# A nanobody against an actinomycete TetR family regulator

The nanobody covers an exposed loop of a TetR family transcriptional regulator from Actinomycetes, along with parts of the neighbouring helices. This surface mixes hydrophobic side chains, acidic groups and accessible backbone.

Target: MPGLSDTTSETADGAASPRRRRLEPDERRAQILACAIDMFGERPYAAVSTAELAQRAGVARGLINHYFGNKRDLYLAVVRRMVTLPKLDDMIVPTGTERERVDASVHWLLDTIAEHGSTWVKVTSHEGVGDDPEVQQILDQADDAAAERLLLMIGLADSARSAALRAMVRAYGGLVKVAGREWITRATLTRPQVHDLLADMLMTLVTESLPRVDRRH

Starting nanobody: QVQLVESGGGLVQAGGSLRLSCAASGFTRSPNSFHWYRQAPGKEREWVAAINGRTGFTHYADSVKGRFTISRDNAKNTVYLQMNSLKPEDTAVYYCNVLVILNRRSVEEYWGQGTQVTVSA

Predicted structure:
Amino acid sequence: MPGLSDTTSETADGAASPRRRRLEPDERRAQILACAIDMFGERPYAAVSTAELAQRAGVARGLINHYFGNKRDLYLAVVRRMVTLPKLDDMIVPTGTERERVDASVHWLLDTIAEHGSTWVKVTSHEGVGDDPEVQQILDQADDAAAERLLLMIGLADSARSAALRAMVRAYGGLVKVAGREWITRATLTRPQVHDLLADMLMTLVTESLPRVDRRH
Amino acid sequence: QVQLVESGGGLVQAGGSLRLSCAASGFTRSPNSFHWYRQAPGKEREWVAAINGRTGFTHYADSVKGRFTISRDNAKNTVYLQMNSLKPEDTAVYYCNVLVILNRRSVEEYWGQGTQVTVSA
């Protein structure tokens, strides 16, 4: 691992956020990525400068190239960060009635969107780097993984075996992305309004649409 | 055979505290999540709190946030609900609920028989 000249803080236990130390290489990479996430959320891809990013992150531009490569490679890292799901074992999978599982799942979706903010909306919309094939592949794989995850969270994990049922949930994922834009970017819907919209539509999918496809198999 | 046994319920005056336990046994896989639910007479069952079995992350219903704390003993598969500042509205049968992930397409859900909590004015 590339080391730096500064040492890790060795302050005694008990100081508040007592880490008055140089960032380790993995922490520095994370710092640069966090700054990039903010910048790609604030402006279009073409308007993001790695020189400005270096200035905002407090690093030399060469360090960005070292960890990420060029601007496109940095953007791909941002895309992956926005759409990579947490490990299933790290999540609290909802239980209870269908409505309880739906409400918990929508709550989780909105918390995820809120945590990532405008960058998630930009990355998952057509406003990204045009039709870049690698971006599209990352997003397509993430959409399929998210559909499987959502089916498990709403108590229909076995239904993920069906390509048709996954596709229906991917279509619902399209609604989530558009609703996220109305909430985060356009501010035309409040979080409670988006929750109600997404929960009601997911209930309809669970109680009406998915069972009809299951019966036809 | 999977068993969930709740204990620690009882009668307490408003403002008091109780600690519920849910002892989980018979699992061949570690549970993904532990949940507490409650059901007051004549009302629908409601979710109260949850904890992830691996990371220990917790989540609470708004009605109990700041007053209730869910925790677990990893070694014993035992989950606790520390209930402080109890109100008459907290009177209910409290149920332990456990979810096990068998694989990415299969889960199992288990329920305990419940323990009564009664909060007098």

Numbering is sequential along each chain, rather than by an antibody scheme. Every structure and outcome here is a computational prediction, not a laboratory measurement.

Initially, CDR1, CDR2 and framework Tyr37 follow the target from Asp89 to Thr95. CDR3 meets the same loop and extends to target Leu88, Glu148 and Leu152. Each mutant is made from, and compared with, the best design so far, called the reference.

## p.Ile101Leu

CDR3 Ile101 rests against target Leu88. With leucine in its place, the mutant ranks about level with the reference, which is retained. Leu101 makes the same contact, suggesting that either branched hydrocarbon suits this spot.

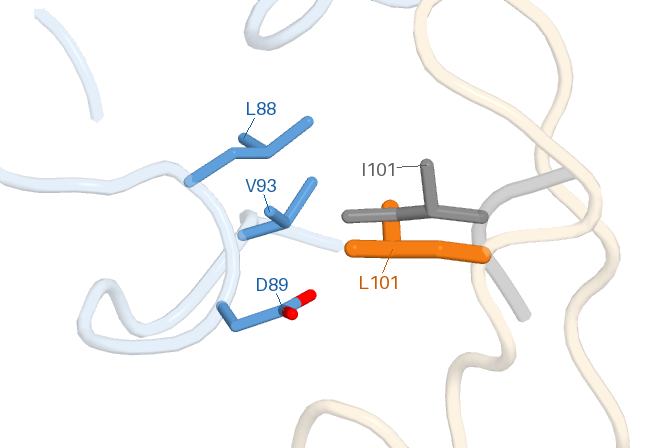
p.Ile101Leu near target Leu88, Asp89 and Val93, with the old side chain gray, the new one orange and target residues blue. Each close-up shows one of several predicted models, with close polar atoms joined by dashes; some don't hold up in repeat predictions, and the text doesn't count them.

## p.Asn52Trp

Asn52 in CDR2 hydrogen-bonds to the target backbone at Asp89 and Met91 and lies against Asp90 and Ile92. Tryptophan here ranks far lower, and no reliable binding arrangement emerges. The large ring probably cannot fit where the small amide sits or reproduce its bonds.

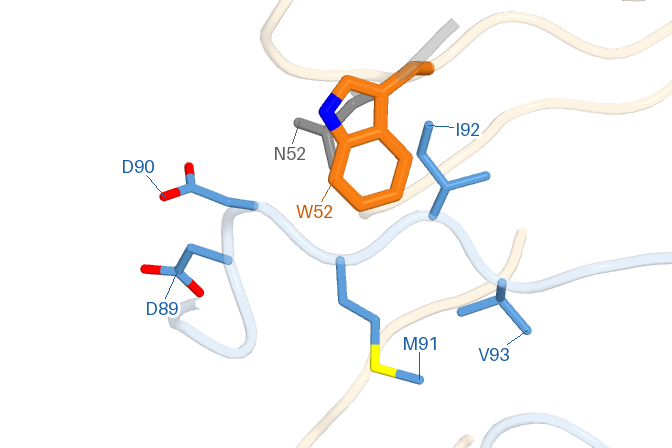
p.Asn52Trp beside the target stretch from Asp89 to Val93.

## p.Ser33Asn

CDR1 Ser33 touches target Ile92 and hydrogen-bonds to the backbone of Val93. Predicted binding is stronger with asparagine, and this mutant becomes the reference. Asn33 keeps both contacts and adds a bond to the target's Met91 backbone, while binder Asn32 lets go of Met91 and Val93. The longer side chain may fit the loop better, though the added bond need not be the cause.

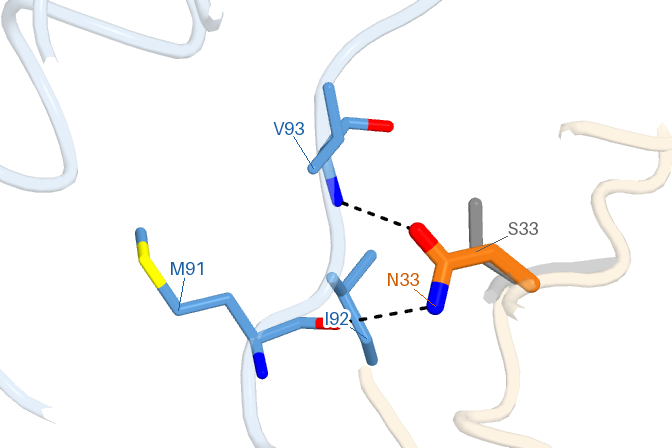
p.Ser33Asn with target Met91, Ile92 and Val93.

## p.Ser30Pro, p.Thr55Asn and p.Glu109Asp

Ser30 in CDR1 has no consistent target partner, while CDR2 Thr55 leans on target Asp90. CDR3 Glu109 touches target Thr95 and bonds to the Gly96 backbone. Together the substitutions rank higher, and all three are carried forward.

Pro30 likewise has no steady contact, Asn55 hydrogen-bonds to the target's Asp90 backbone, and Asp109 retains only Thr95. Binder Arg54 loses its salt bridge with target Asp90 and settles against Asp89. A new backbone bond or a stiffer CDR1 could help, but no substitution can be credited individually.

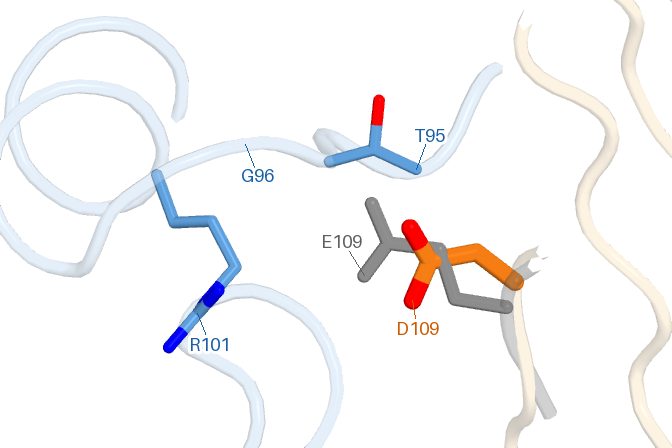
p.Glu109Asp near target Thr95, Gly96 and Arg101.

## p.Ile101Lys

Lysine replaces the CDR3 isoleucine that contacts target Leu88. The mutant ranks far lower. Lys101 forms a salt bridge with target Asp89 but leaves Leu88, and binder Arg105 and Val107 lose contacts with the target's helices. An exposed charge pair seems a poor exchange for the hydrophobic contact that isoleucine and leucine both provide.

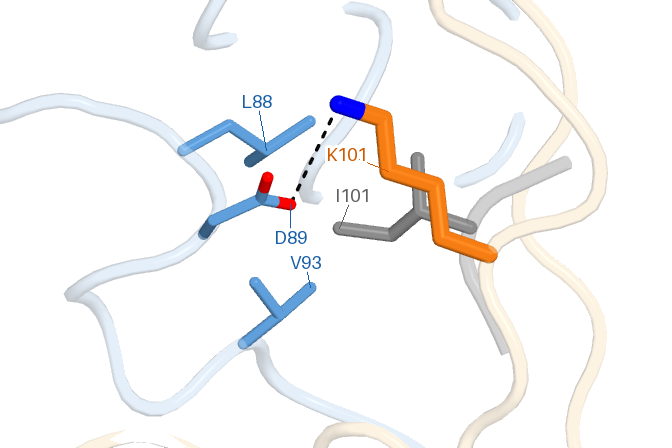
p.Ile101Lys with target Leu88, Asp89 and Val93.

## p.Leu99Pro

Leu99 in CDR3 lies against target Val93 and Thr95. Proline weakens predicted binding. It still touches both residues, but binder Arg104 and Arg105 lose their salt bridges to target Glu148. The short, constrained ring may alter how the rest of CDR3 is presented.

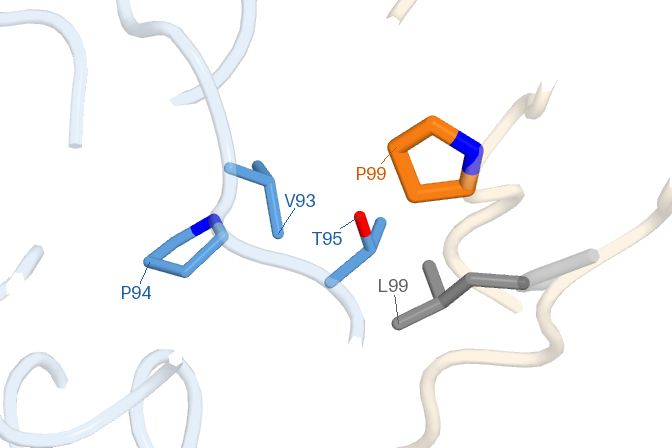
p.Leu99Pro beside target Val93, Pro94 and Thr95.

## p.Val107Met

CDR3 Val107 makes a hydrophobic contact with target Leu152. The methionine mutant ranks lower. Met107 reaches target Val93 as well as Leu152, but the backbone hydrogen bond between binder Arg105 and target Asp158 disappears. The extra length may push this part of CDR3 out of position.

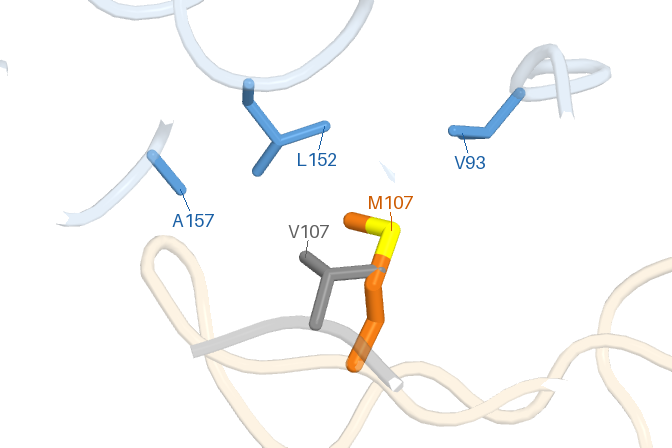
p.Val107Met among target Val93, Leu152 and Ala157.

## p.Asn32Tyr, p.Arg105Val and p.Asp109Gly

CDR1 Asn32 only grazes target Asp89, and CDR3 Asp109 touches Thr95. Arg105, also in CDR3, pairs with target Glu148, bonds backbone to backbone with Asp158 and rests on Ala160 and Arg161, close to the like-charged Arg166.

This combination ranks far lower and yields no dependable model of the complex. Removing the well-connected arginine is a plausible cause, but its effect cannot be separated from the other two.

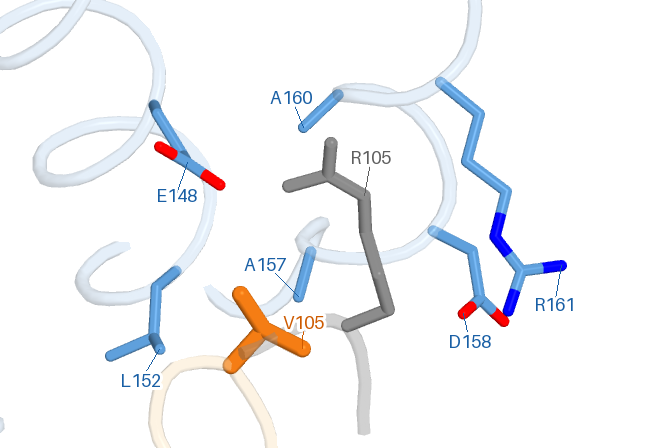
p.Arg105Val with target Glu148, Leu152, Ala157, Asp158, Ala160 and Arg161.

## p.Leu99Phe

An aromatic ring takes the place of the CDR3 leucine on target Val93 and Thr95. Predicted binding is weaker. Phe99 has the same partners, so the contacts do not explain the drop; leucine's shape may simply fit better.

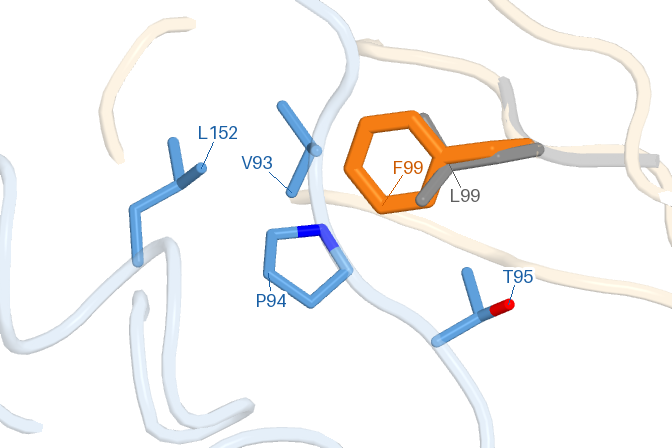
p.Leu99Phe near target Val93, Pro94, Thr95 and Leu152.

## p.Asn33Ile, p.Asn52Gly and p.Arg104Gly

Asn33 in CDR1 and Asn52 in CDR2 hydrogen-bond to the target backbone at Asp89, Met91 and Val93 between them. CDR3 Arg104 forms a salt bridge with target Glu148. The triple mutant ranks far lower, with its placement on the target unresolved. None of the replacements has a polar side chain, which probably costs several anchors at once, though their shares are unknown.

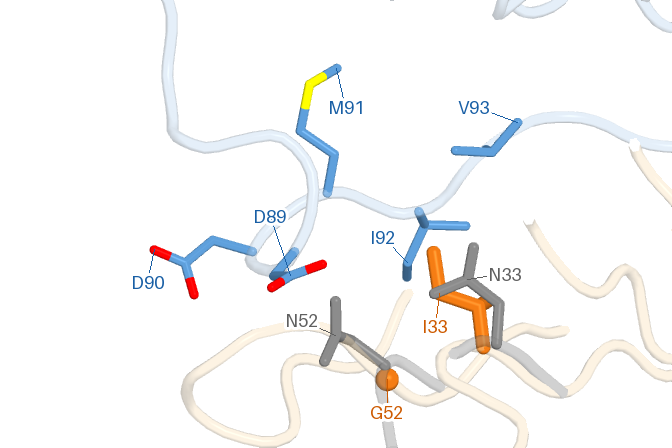
p.Asn33Ile and p.Asn52Gly laid onto the reference's pose, beside target Asp89 through Val93.

## p.Asn52Asp

This substitution turns the CDR2 amide that bonds to the target's Asp89 and Met91 backbone into a carboxylate. The mutant ranks lower. Asp52 merely brushes the target, and binder Asn55 loses its backbone bond to Asp90. Aspartate matches asparagine in size, so the likely problems are the missing hydrogen-bond donor and a negative charge beside two target aspartates.

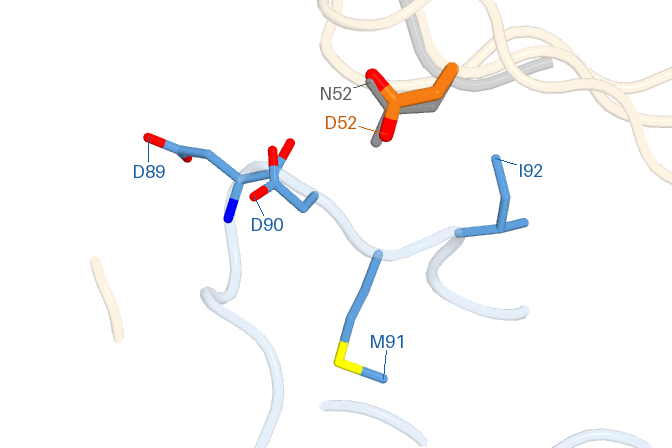
p.Asn52Asp with target Asp89, Asp90, Met91 and Ile92.

## p.Asn97Phe

At the base of CDR3, Asn97 touches and hydrogen-bonds to target Thr95. With phenylalanine, predicted binding is much weaker. The ring still touches Thr95 but cannot make that bond. Binder His35 and Tyr37 also lose their bonds to the target backbone, and framework Arg45 loses a salt bridge to target Glu100. Added bulk seems to disrupt a close polar network.

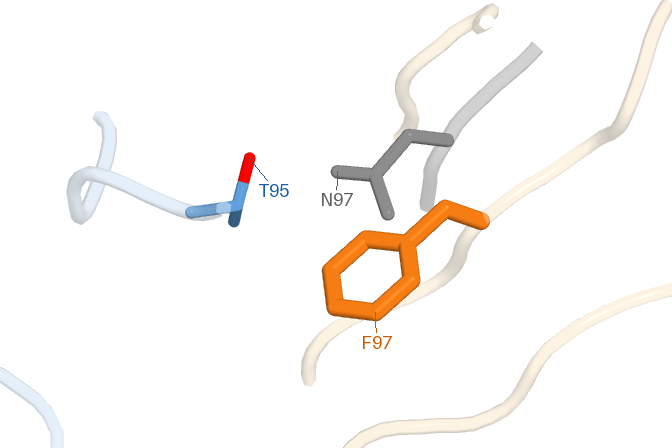
p.Asn97Phe next to target Thr95.

## p.Leu99Arg

Arginine is substituted for the CDR3 leucine facing target Val93 and Thr95. It ranks far below the reference. Arg99 keeps those contacts and bonds to the target's Pro94 backbone, but the binder's His35–Val93, Asn97–Thr95 and Arg45–Glu100 links to the target are lost. Accommodating a long, charged side chain probably unsettles its neighbours.

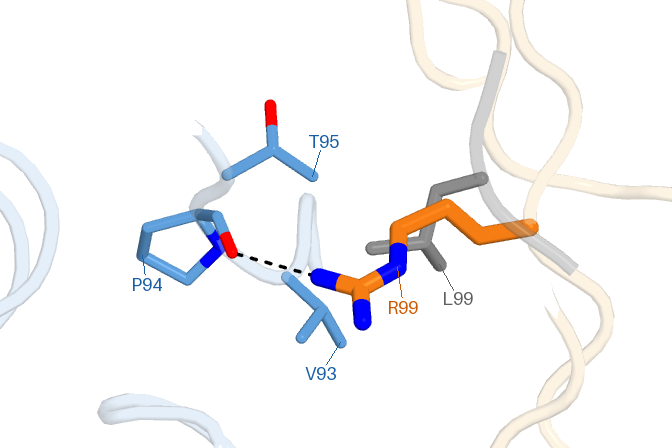
p.Leu99Arg with target Val93, Pro94 and Thr95.

## p.Asn33Thr

CDR1 Asn33 contacts target Ile92 and bonds to the Met91 and Val93 backbone. Threonine leaves predicted binding essentially unchanged, and the reference keeps asparagine. Thr33 holds Ile92 and Val93 without the Met91 bond, which therefore appears dispensable. Serine has those same contacts, so filling slightly more space may be what asparagine and threonine share.

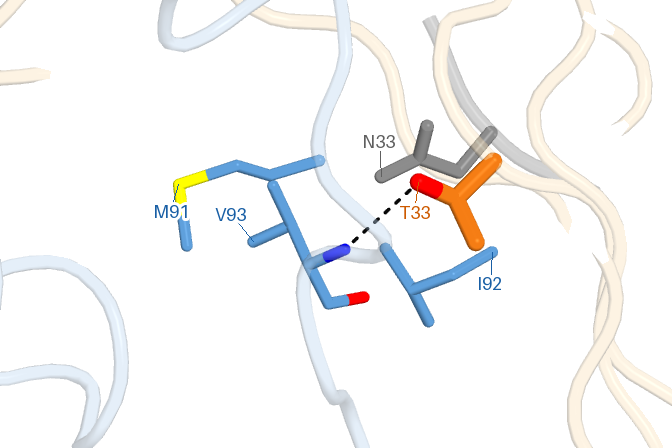
p.Asn33Thr beside target Met91, Ile92 and Val93.

## p.Leu99Gly

Glycine removes the CDR3 side chain that covers target Val93 and Thr95. The result is a lower rank. Gly99 scarcely reaches Thr95, and binder Val107 picks up the Val93 contact. Both CDR3 salt bridges to target Glu148 vanish, as with proline, suggesting that leucine supports the loop's shape as well as touching the target.

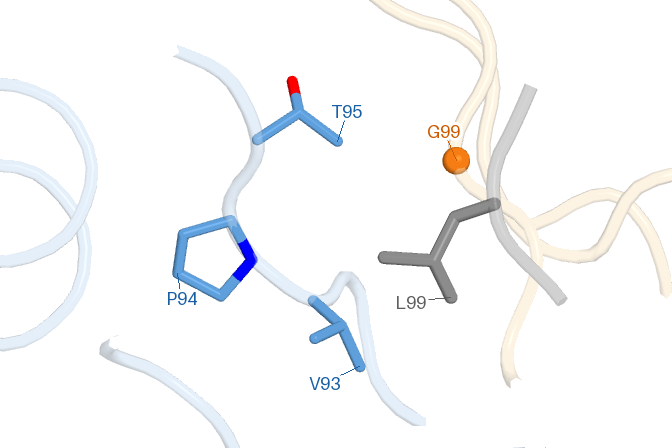
p.Leu99Gly near target Val93, Pro94 and Thr95.

## p.Asn55Arg, p.Phe57Met and p.Arg104Trp

In CDR2, Asn55 bonds to the target's Asp90 backbone and Phe57 lightly touches Ile92. CDR3 Arg104 pairs with target Glu148. Predicted binding is far weaker for this combination.

Arg55 gains a salt bridge with target Asp90, and Met57 lies along Asp90 to Ile92. Trp104 only skims target Leu152 and Ala157, while binder Arg105 loses Glu148, Asp158 and Ala160. The CDR3 losses may outweigh the CDR2 gains, although no substitution is isolated.

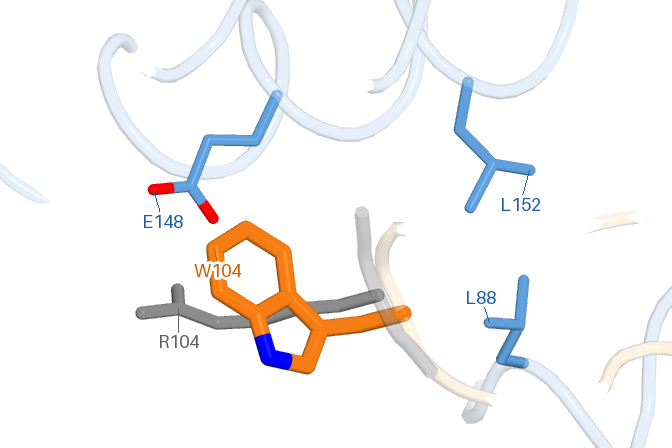
p.Arg104Trp with target Leu88, Glu148 and Leu152.

## The final design and what this target wants

The best design carries p.Ser30Pro, p.Ser33Asn, p.Thr55Asn and p.Glu109Asp. It ranks higher than the starting nanobody, and its interface is predicted with confidence.

Final nanobody: QVQLVESGGGLVQAGGSLRLSCAASGFTRPPNNFHWYRQAPGKEREWVAAINGRNGFTHYADSVKGRFTISRDNAKNTVYLQMNSLKPEDTAVYYCNVLVILNRRSVEDYWGQGTQVTVSA

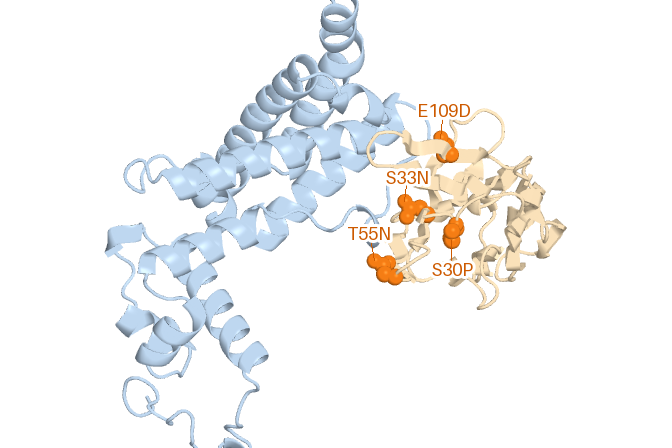
The final complex, with the target pale blue, the binder pale orange and side chains that differ from the start as orange spheres.

The predictions favor polar groups that hydrogen-bond along the target from Asp89 to Thr95. On the binder, that means asparagine at 52 and 97 and asparagine or threonine at 33, supported by His35 and Tyr37. Pro30, Asn55 and Asp109 are favored only as a set.

CDR3 does best with moderate aliphatic side chains: leucine at 99 against target Val93 and Thr95, isoleucine or leucine at 101 against Leu88, and valine at 107 against Leu152. Binder Arg104 and Arg105 complement target Glu148 and look worth keeping, though neither is tested alone.

The predictions disfavor large rings at binder positions 52, 97 and 99, negative charge at 52, positive charge at 99 or 101, proline or glycine at 99, and methionine at 107. A new salt bridge or hydrogen bond is unlikely to help when it displaces the contacts around it.